# Shaping a minibinder against fungal cofilin

A methionine sits on a helix of fungal cofilin, an actin-binding protein, with charged side chains and loops nearby. This site is the target for a 66-residue minibinder of three helices. All structures and binding effects described here are computational predictions, with no experimental measurements behind them.

Target sequence: MLSPASASQHSAQPGAQIGRTSHTPATESQPVPLPSPASEGRRVQVNSQCLDSFQELKLGKKTKYIVFKLSADNTQIEVEKTSPSASYDDFLNDLPPNSPRYAVYDFEYEKDGGKRNKICFYAWSPDEAKIKEKMLYASSKDALRRSLVGVANEIQGTDSSEVAYDEVLDKISRGTS

Starting binder: QSSISIRDLIEILRELFKDEDDEDREFFEEFAEELIEIEDEFDEEELISILQDLLRILMRKRRRAQ

Each step mutates the working design, meaning the best binder so far, and is compared with it. All mutations are in the binder. Residues numbered above 66 belong to cofilin, and its lower-numbered residues are identified as the target's.

## 1. D53Q and I57Q

What happens when helix 3 takes two glutamines, D53Q and I57Q? Predicted binding is sharply reduced. Asp53 forms a salt bridge with Lys141, and Ile57 rests against Ser125 and Thr158. Glutamine supplies neither the charge nor the hydrophobic surface, so either loss could matter. The variant cannot be placed reliably on the target and is dropped.

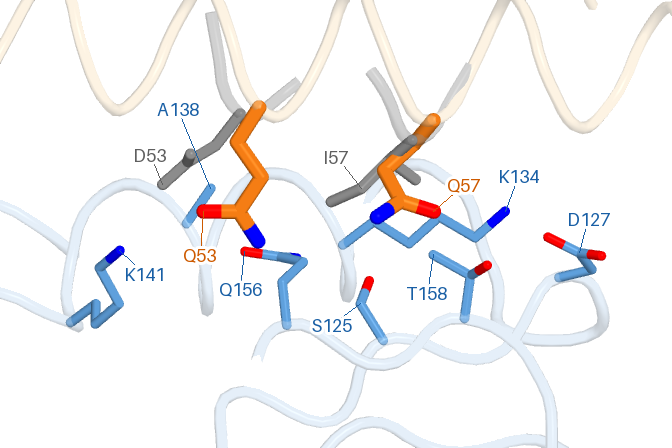
D53Q and I57Q are overlaid on the earlier pose near Lys141, Ser125 and Thr158, with old side chains gray, new ones orange and target residues blue. Dashes in these pictures mark polar contacts in a single prediction; the description keeps to bonds found in a majority of the models.

## 2. E46D and L58I

How does helix 3 respond to the conservative pair E46D and L58I? The pair is predicted to impair binding and is discarded. Glu46 reaches Arg146 for a salt bridge while lying against the like-charged Asp142, and Leu58 has no consistent target contact. Aspartate may fall short of the arginine, or isoleucine may disturb the helix. With no dependable pose, the cause stays open.

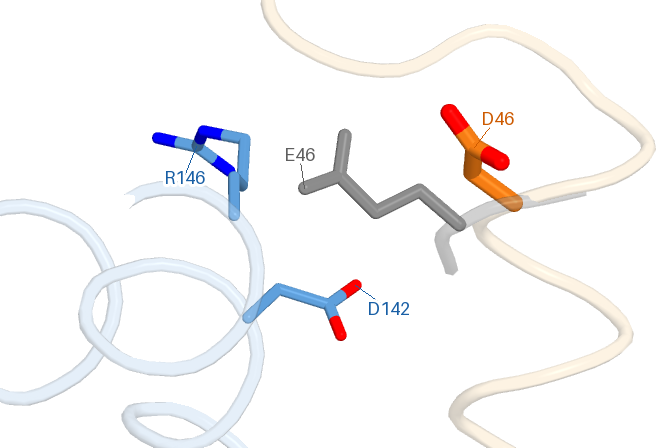
E46D is overlaid on the earlier pose beside Asp142 and Arg146.

## 3. M59T

Does M59T, in helix 3, change anything? The mutation is predicted to be neutral, and Met59 stays. Neither methionine nor the smaller, polar threonine touches cofilin consistently, which probably explains the indifference.

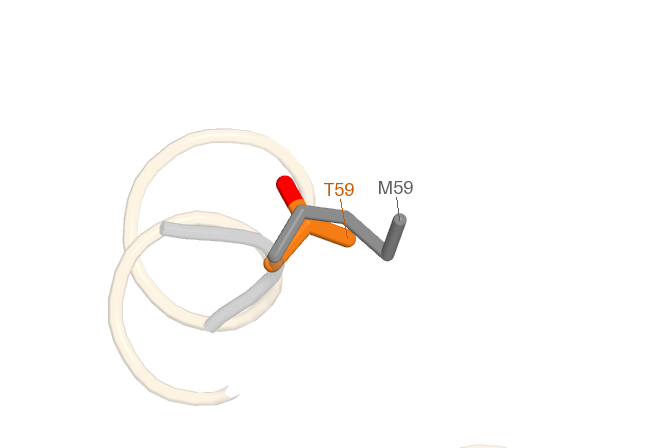
M59T is shown with no target residue near enough to draw.

## 4. F27L and E30D

What follows from shortening two helix 2 side chains with F27L and E30D? This is predicted to destabilize the complex severely, so neither is kept. Phe27 lies across Lys132, Met135 and the target's Pro37, whereas Glu30 has no lasting contact. Losing the broad aromatic face is the likelier cause, but the mutations come together and the variant's pose is uncertain.

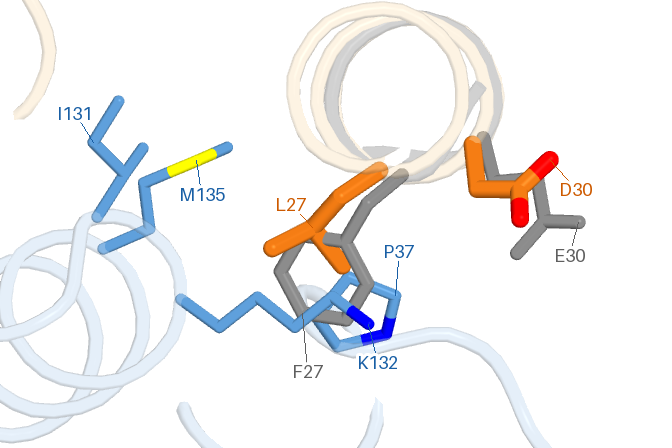
F27L and E30D are overlaid on the earlier pose near the target's Pro37, Lys132 and Met135.

## 5. F17R and E46K

How do two positive charges fare, F17R in helix 1 and E46K in helix 3? They are predicted to be strongly deleterious and are rejected. Phe17 covers Ile131 and Met135, a nonpolar surface poorly suited to arginine. Lys46 might attract Asp142, but would exchange the Arg146 salt bridge for repulsion. No trustworthy pose emerges to separate these explanations.

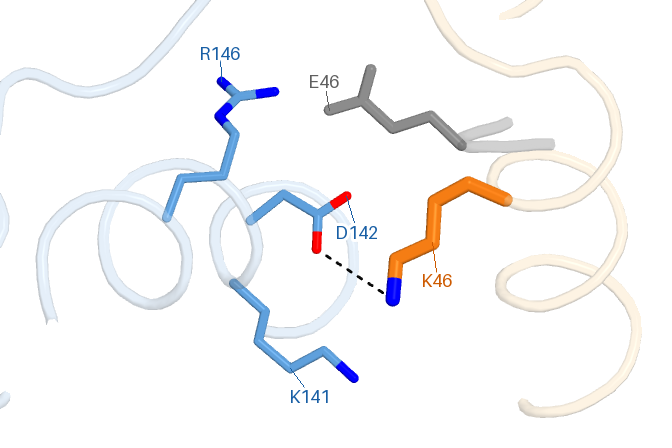
E46K is shown with Lys141, Asp142 and Arg146.

## 6. L58Y

What does an aromatic ring do in helix 3, as L58Y? It is predicted to weaken binding greatly, and leucine remains. Leu58 makes no regular target contact, and the variant has no well-defined pose, so contacts offer no explanation. The bulky tyrosine may crowd the binder's core or the neighboring interface.

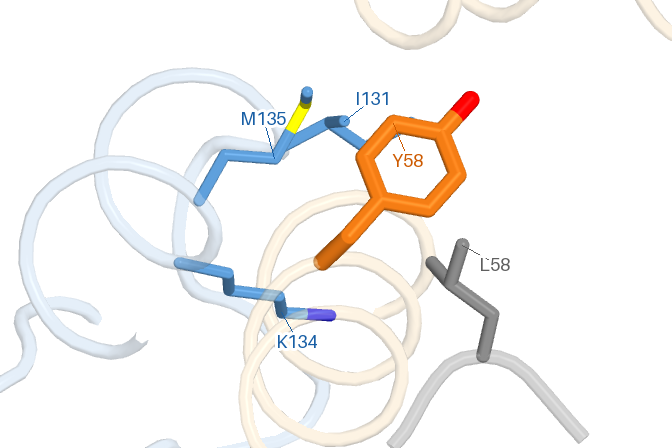
L58Y is overlaid on the earlier pose near Ile131, Lys134 and Met135.

## 7. F42M

What is the effect of F42M, in the loop between helices 2 and 3? Predicted binding is improved, and this becomes the working design. Phe42 leans on the target's Arg42, while Met42 has no persistent contact. The binder shifts: Phe27 gains Leu136 and Arg60 pairs with Asp127, while Glu20 loosens from Ile131 and Glu23 loses its salt bridge to Lys132. The benefit may come from this repositioning.

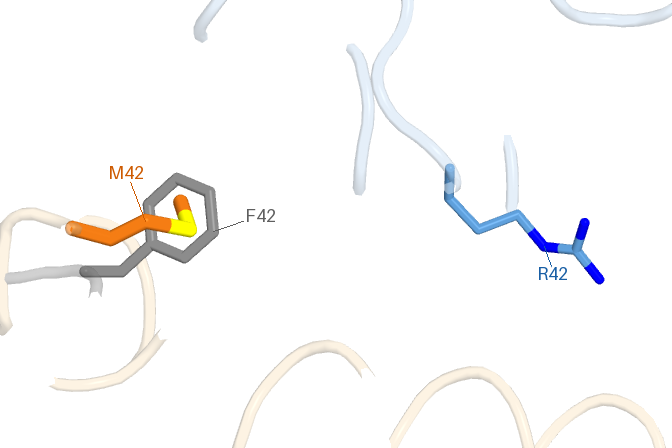
F42M is shown beside the target's Arg42.

## 8. F27Y and F28M

How do the helix 2 neighbors F27Y and F28M perform? Together they are predicted to impair binding, and the working design stands. Tyr27 keeps Lys132 and Met135 but trades Leu136 for the target's Pro37. Met28 touches Met135, as Phe28 does. As the pose moves, Phe31 leaves Ser139, Ile57 leaves Lys134, and the Arg60–Asp127 salt bridge breaks. Flexible methionine may brace the interface less well than a ring, though neither mutation is isolated.

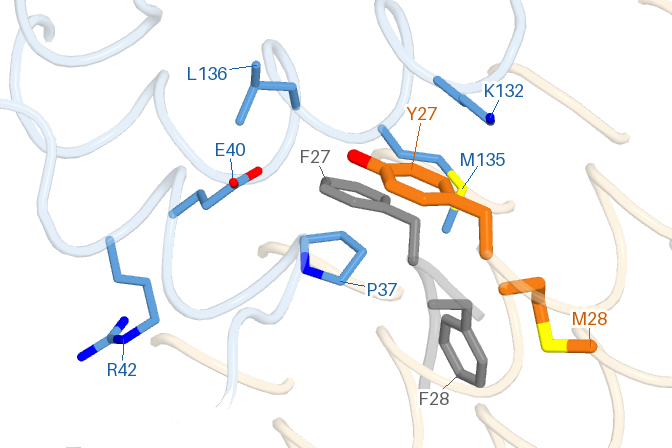
F27Y and F28M are shown with the target's Pro37, Lys132, Met135 and Leu136.

## 9. F31H and R60K

What comes of F31H in helix 2 with R60K in helix 3? The pair is predicted to be highly deleterious and is set aside. His31 stays against Ser139 and adds a hydrogen bond to it. Lys60 preserves arginine's salt bridges to Asp127 and Asp159 and its hydrogen bond to Thr158, but loses the packing against Asp127 and Thr158. These modest differences hardly explain so large a drop; the cost of burying a polar histidine may contribute.

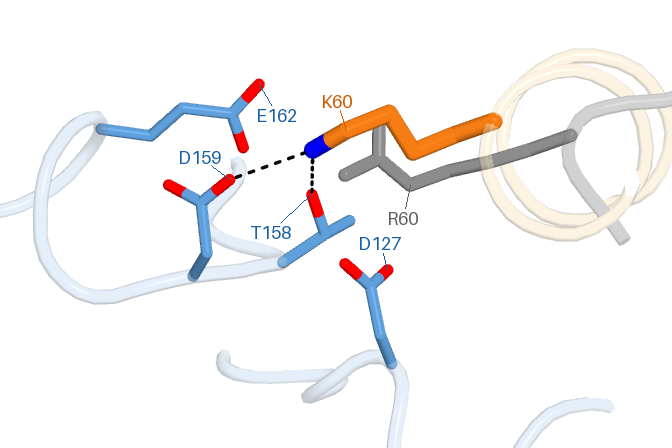
R60K is shown with Asp127, Thr158, Asp159 and Glu162.

## 10. I38N and I57L

What results from I38N in helix 2 and I57L in helix 3? Predicted binding is reduced, so both isoleucines stay. Ile38 has no stable contact, and Asn38 only grazes the target's Gln30 and Val32. Leu57 retains Lys134 and adds Ser125. The shifted pose also brings Glu20 onto Ile131 and Leu54 onto Ala138, so the added contacts leave the decline unexplained.

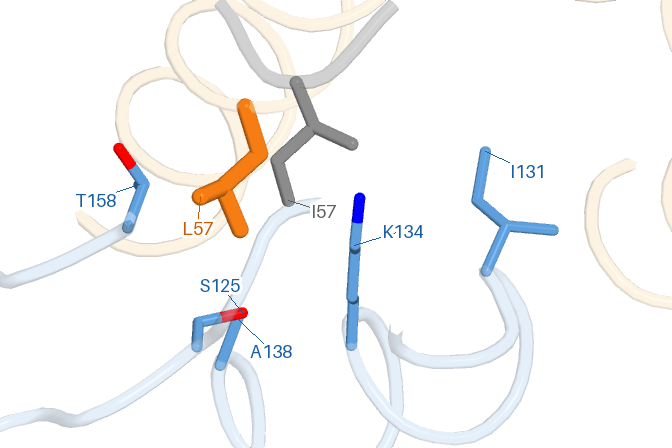
I57L is shown with Ser125, Lys134 and Ala138.

## 11. E34N and I38N

What if helix 2 receives both E34N and I38N? Predicted binding is essentially unchanged, and neither is adopted. Glu34 rests on the target's Arg42. Asn34 instead touches the target's Glu40 and Gly41, hydrogen-bonding to the backbone of the former, while Asn38 brushes the same loop. This edge seems to accept polar alternatives. That casts suspicion on I57L in step 10, without proving it responsible.

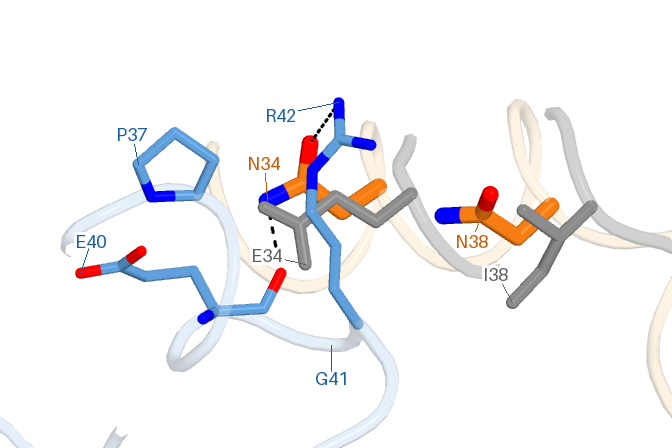
E34N and I38N are shown by the target's Glu40, Gly41 and Arg42.

## 12. F27Y and L54I

How does F27Y in helix 2 fare alongside L54I in helix 3? The combination is predicted to stabilize the complex, and both mutations enter the working design. Tyr27 holds Lys132 and Met135 but gives up Leu136. Ile54 meets Met135, just as leucine does, and Lys61 gains contact with Ile131. The fit around Met135 may be better, but this step alone cannot assign the credit.

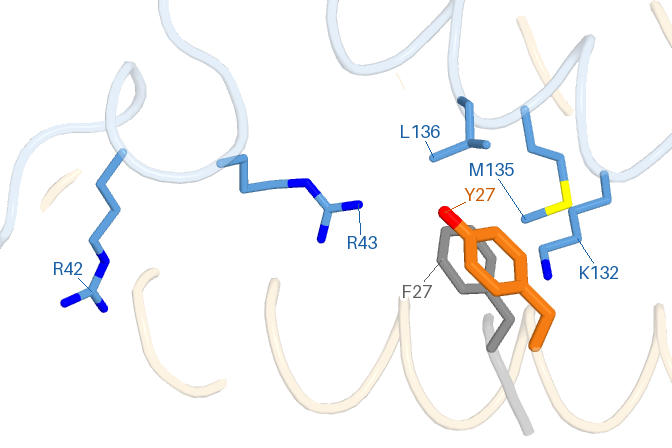
F27Y is shown with Lys132, Met135 and Leu136.

## 13. E20I

What does E20I do in the loop after helix 1? It is predicted to weaken binding and is not retained. Glu20 only skims Ile131, whereas Ile20 settles against it. That seemingly suitable hydrophobic contact does not account for the result. Perhaps a branched, nonpolar residue suits the loop's shape or water exposure poorly.

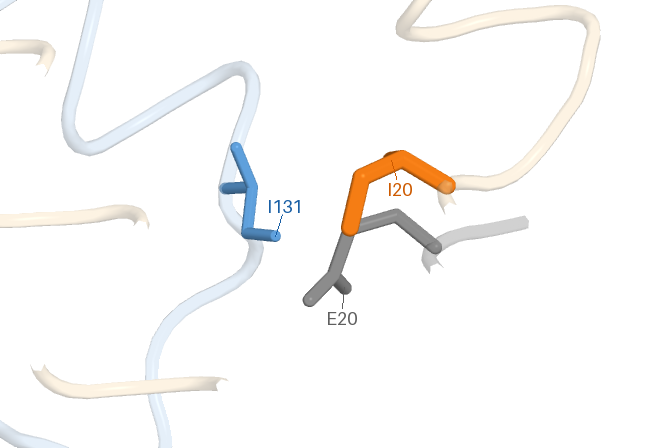
E20I is shown next to Ile131.

## 14. E20D and M42E

How do the loop mutations E20D and M42E turn out? They are predicted to destabilize the complex, leaving the working design as it is. Asp20, like glutamate, scarcely reaches Ile131. Glu42 forms a salt bridge with the target's Arg42, where methionine has no partner. The binder moves, gaining contacts with Ile131 and the target's Pro37, but Phe17 leaves Met135, Phe31 leaves Ser139, and Arg60 loses its Asp127 salt bridge. These losses plausibly outweigh the gains.

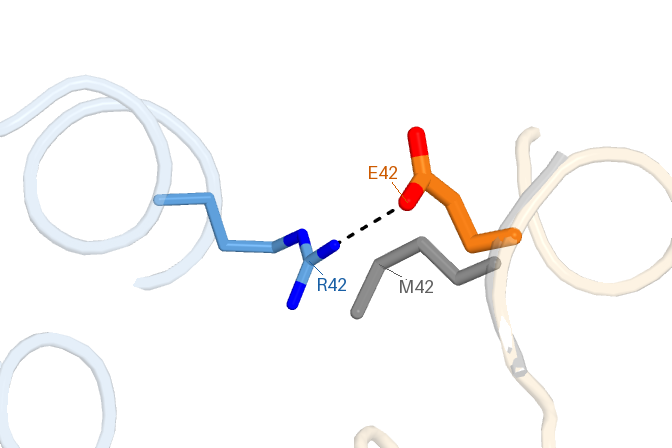
M42E is shown by the target's Arg42, with the old binder overlaid on the new pose.

## 15. I54L

What happens when I54L restores leucine in helix 3? The reversal is predicted to impair binding, so Ile54 stays. Both isomers touch Met135, but the pose shifts with leucine. This isolates a preference for isoleucine when Tyr27 is present, supporting a role for L54I in step 12. Branching nearer the backbone may fit the methionine better.

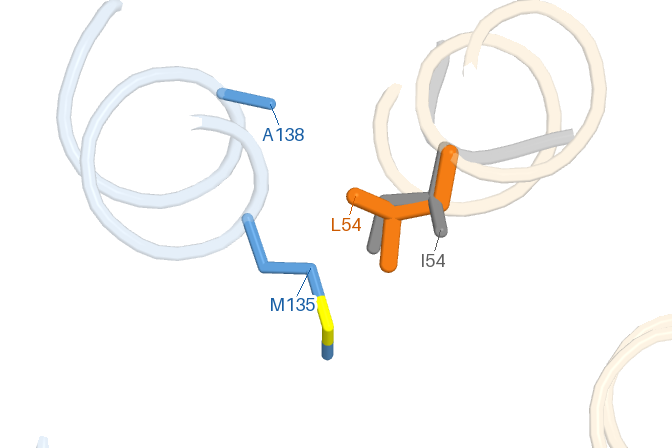
I54L is shown with Met135 and Ala138.

## 16. M42F and D53T

What do M42F in the loop and D53T in helix 3 achieve? They are predicted to strengthen binding, and both are carried forward. Phe42 lies against the target's Arg43, a contact methionine lacks. Thr53 exchanges the Lys141 salt bridge for packing on Ala138. In the shifted pose, Asp24 reaches Ile131 as Lys61 leaves it, and Tyr27 and Ile38 meet the target's Pro35 and Gly41, respectively. Since methionine is favored in step 7, either Phe42 depends on its surroundings or D53T supplies the gain.

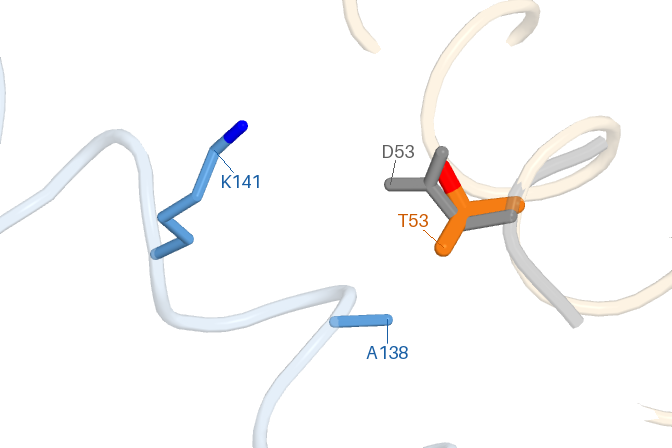
D53T is shown with Ala138 and Lys141.

## What cofilin asks of a binder

The best design overall comes from step 16. It differs from the start by F27Y, D53T and L54I, with position 42 back at phenylalanine. Its predicted binding is far better, and its interface is modelled with confidence.

Final binder: QSSISIRDLIEILRELFKDEDDEDREYFEEFAEELIEIEDEFDEEELISILQTILRILMRKRRRAQ

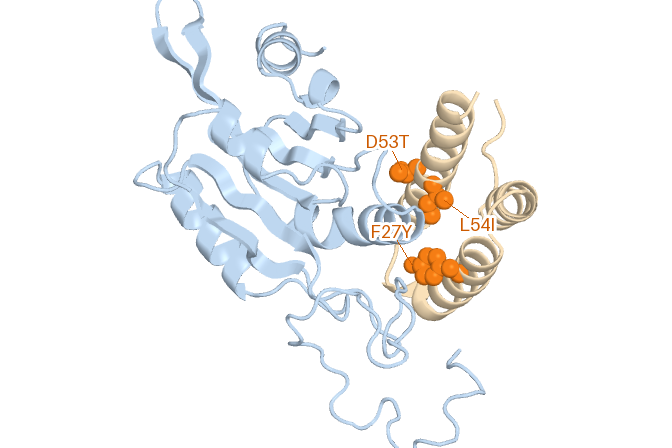
The final complex shows cofilin in pale blue, the binder in pale orange, and side chains that differ from the start as orange spheres.

The predictions favor a hydrophobic cradle around Met135, built from aromatic residues at binder positions 17, 27, 28 and 31 and isoleucine at 54. Ile57 and Leu58 extend it over Ile131, while Ile50 and the small Thr53 cover Ala138. The evidence is most direct for Ile54 and Leu58, since many other positions change only in pairs.

Around this center, the models favor long charged side chains: Arg60 and Arg64 at the acidic patch around Asp127, Glu23 at Lys132, and Glu46 at the target's Arg43. Tyr27 also hydrogen-bonds to the backbone of the target's Pro35. Position 59 tolerates threonine, positions 34 and 38 tolerate a pair of asparagines, and position 42 appears to depend on context.

The predictions argue against shrinking the aromatic residues or swapping them for histidine or arginine, against tyrosine at 58, and against isoleucine at 20. They favor preserving the fit around Met135 over adding an isolated contact at the rim.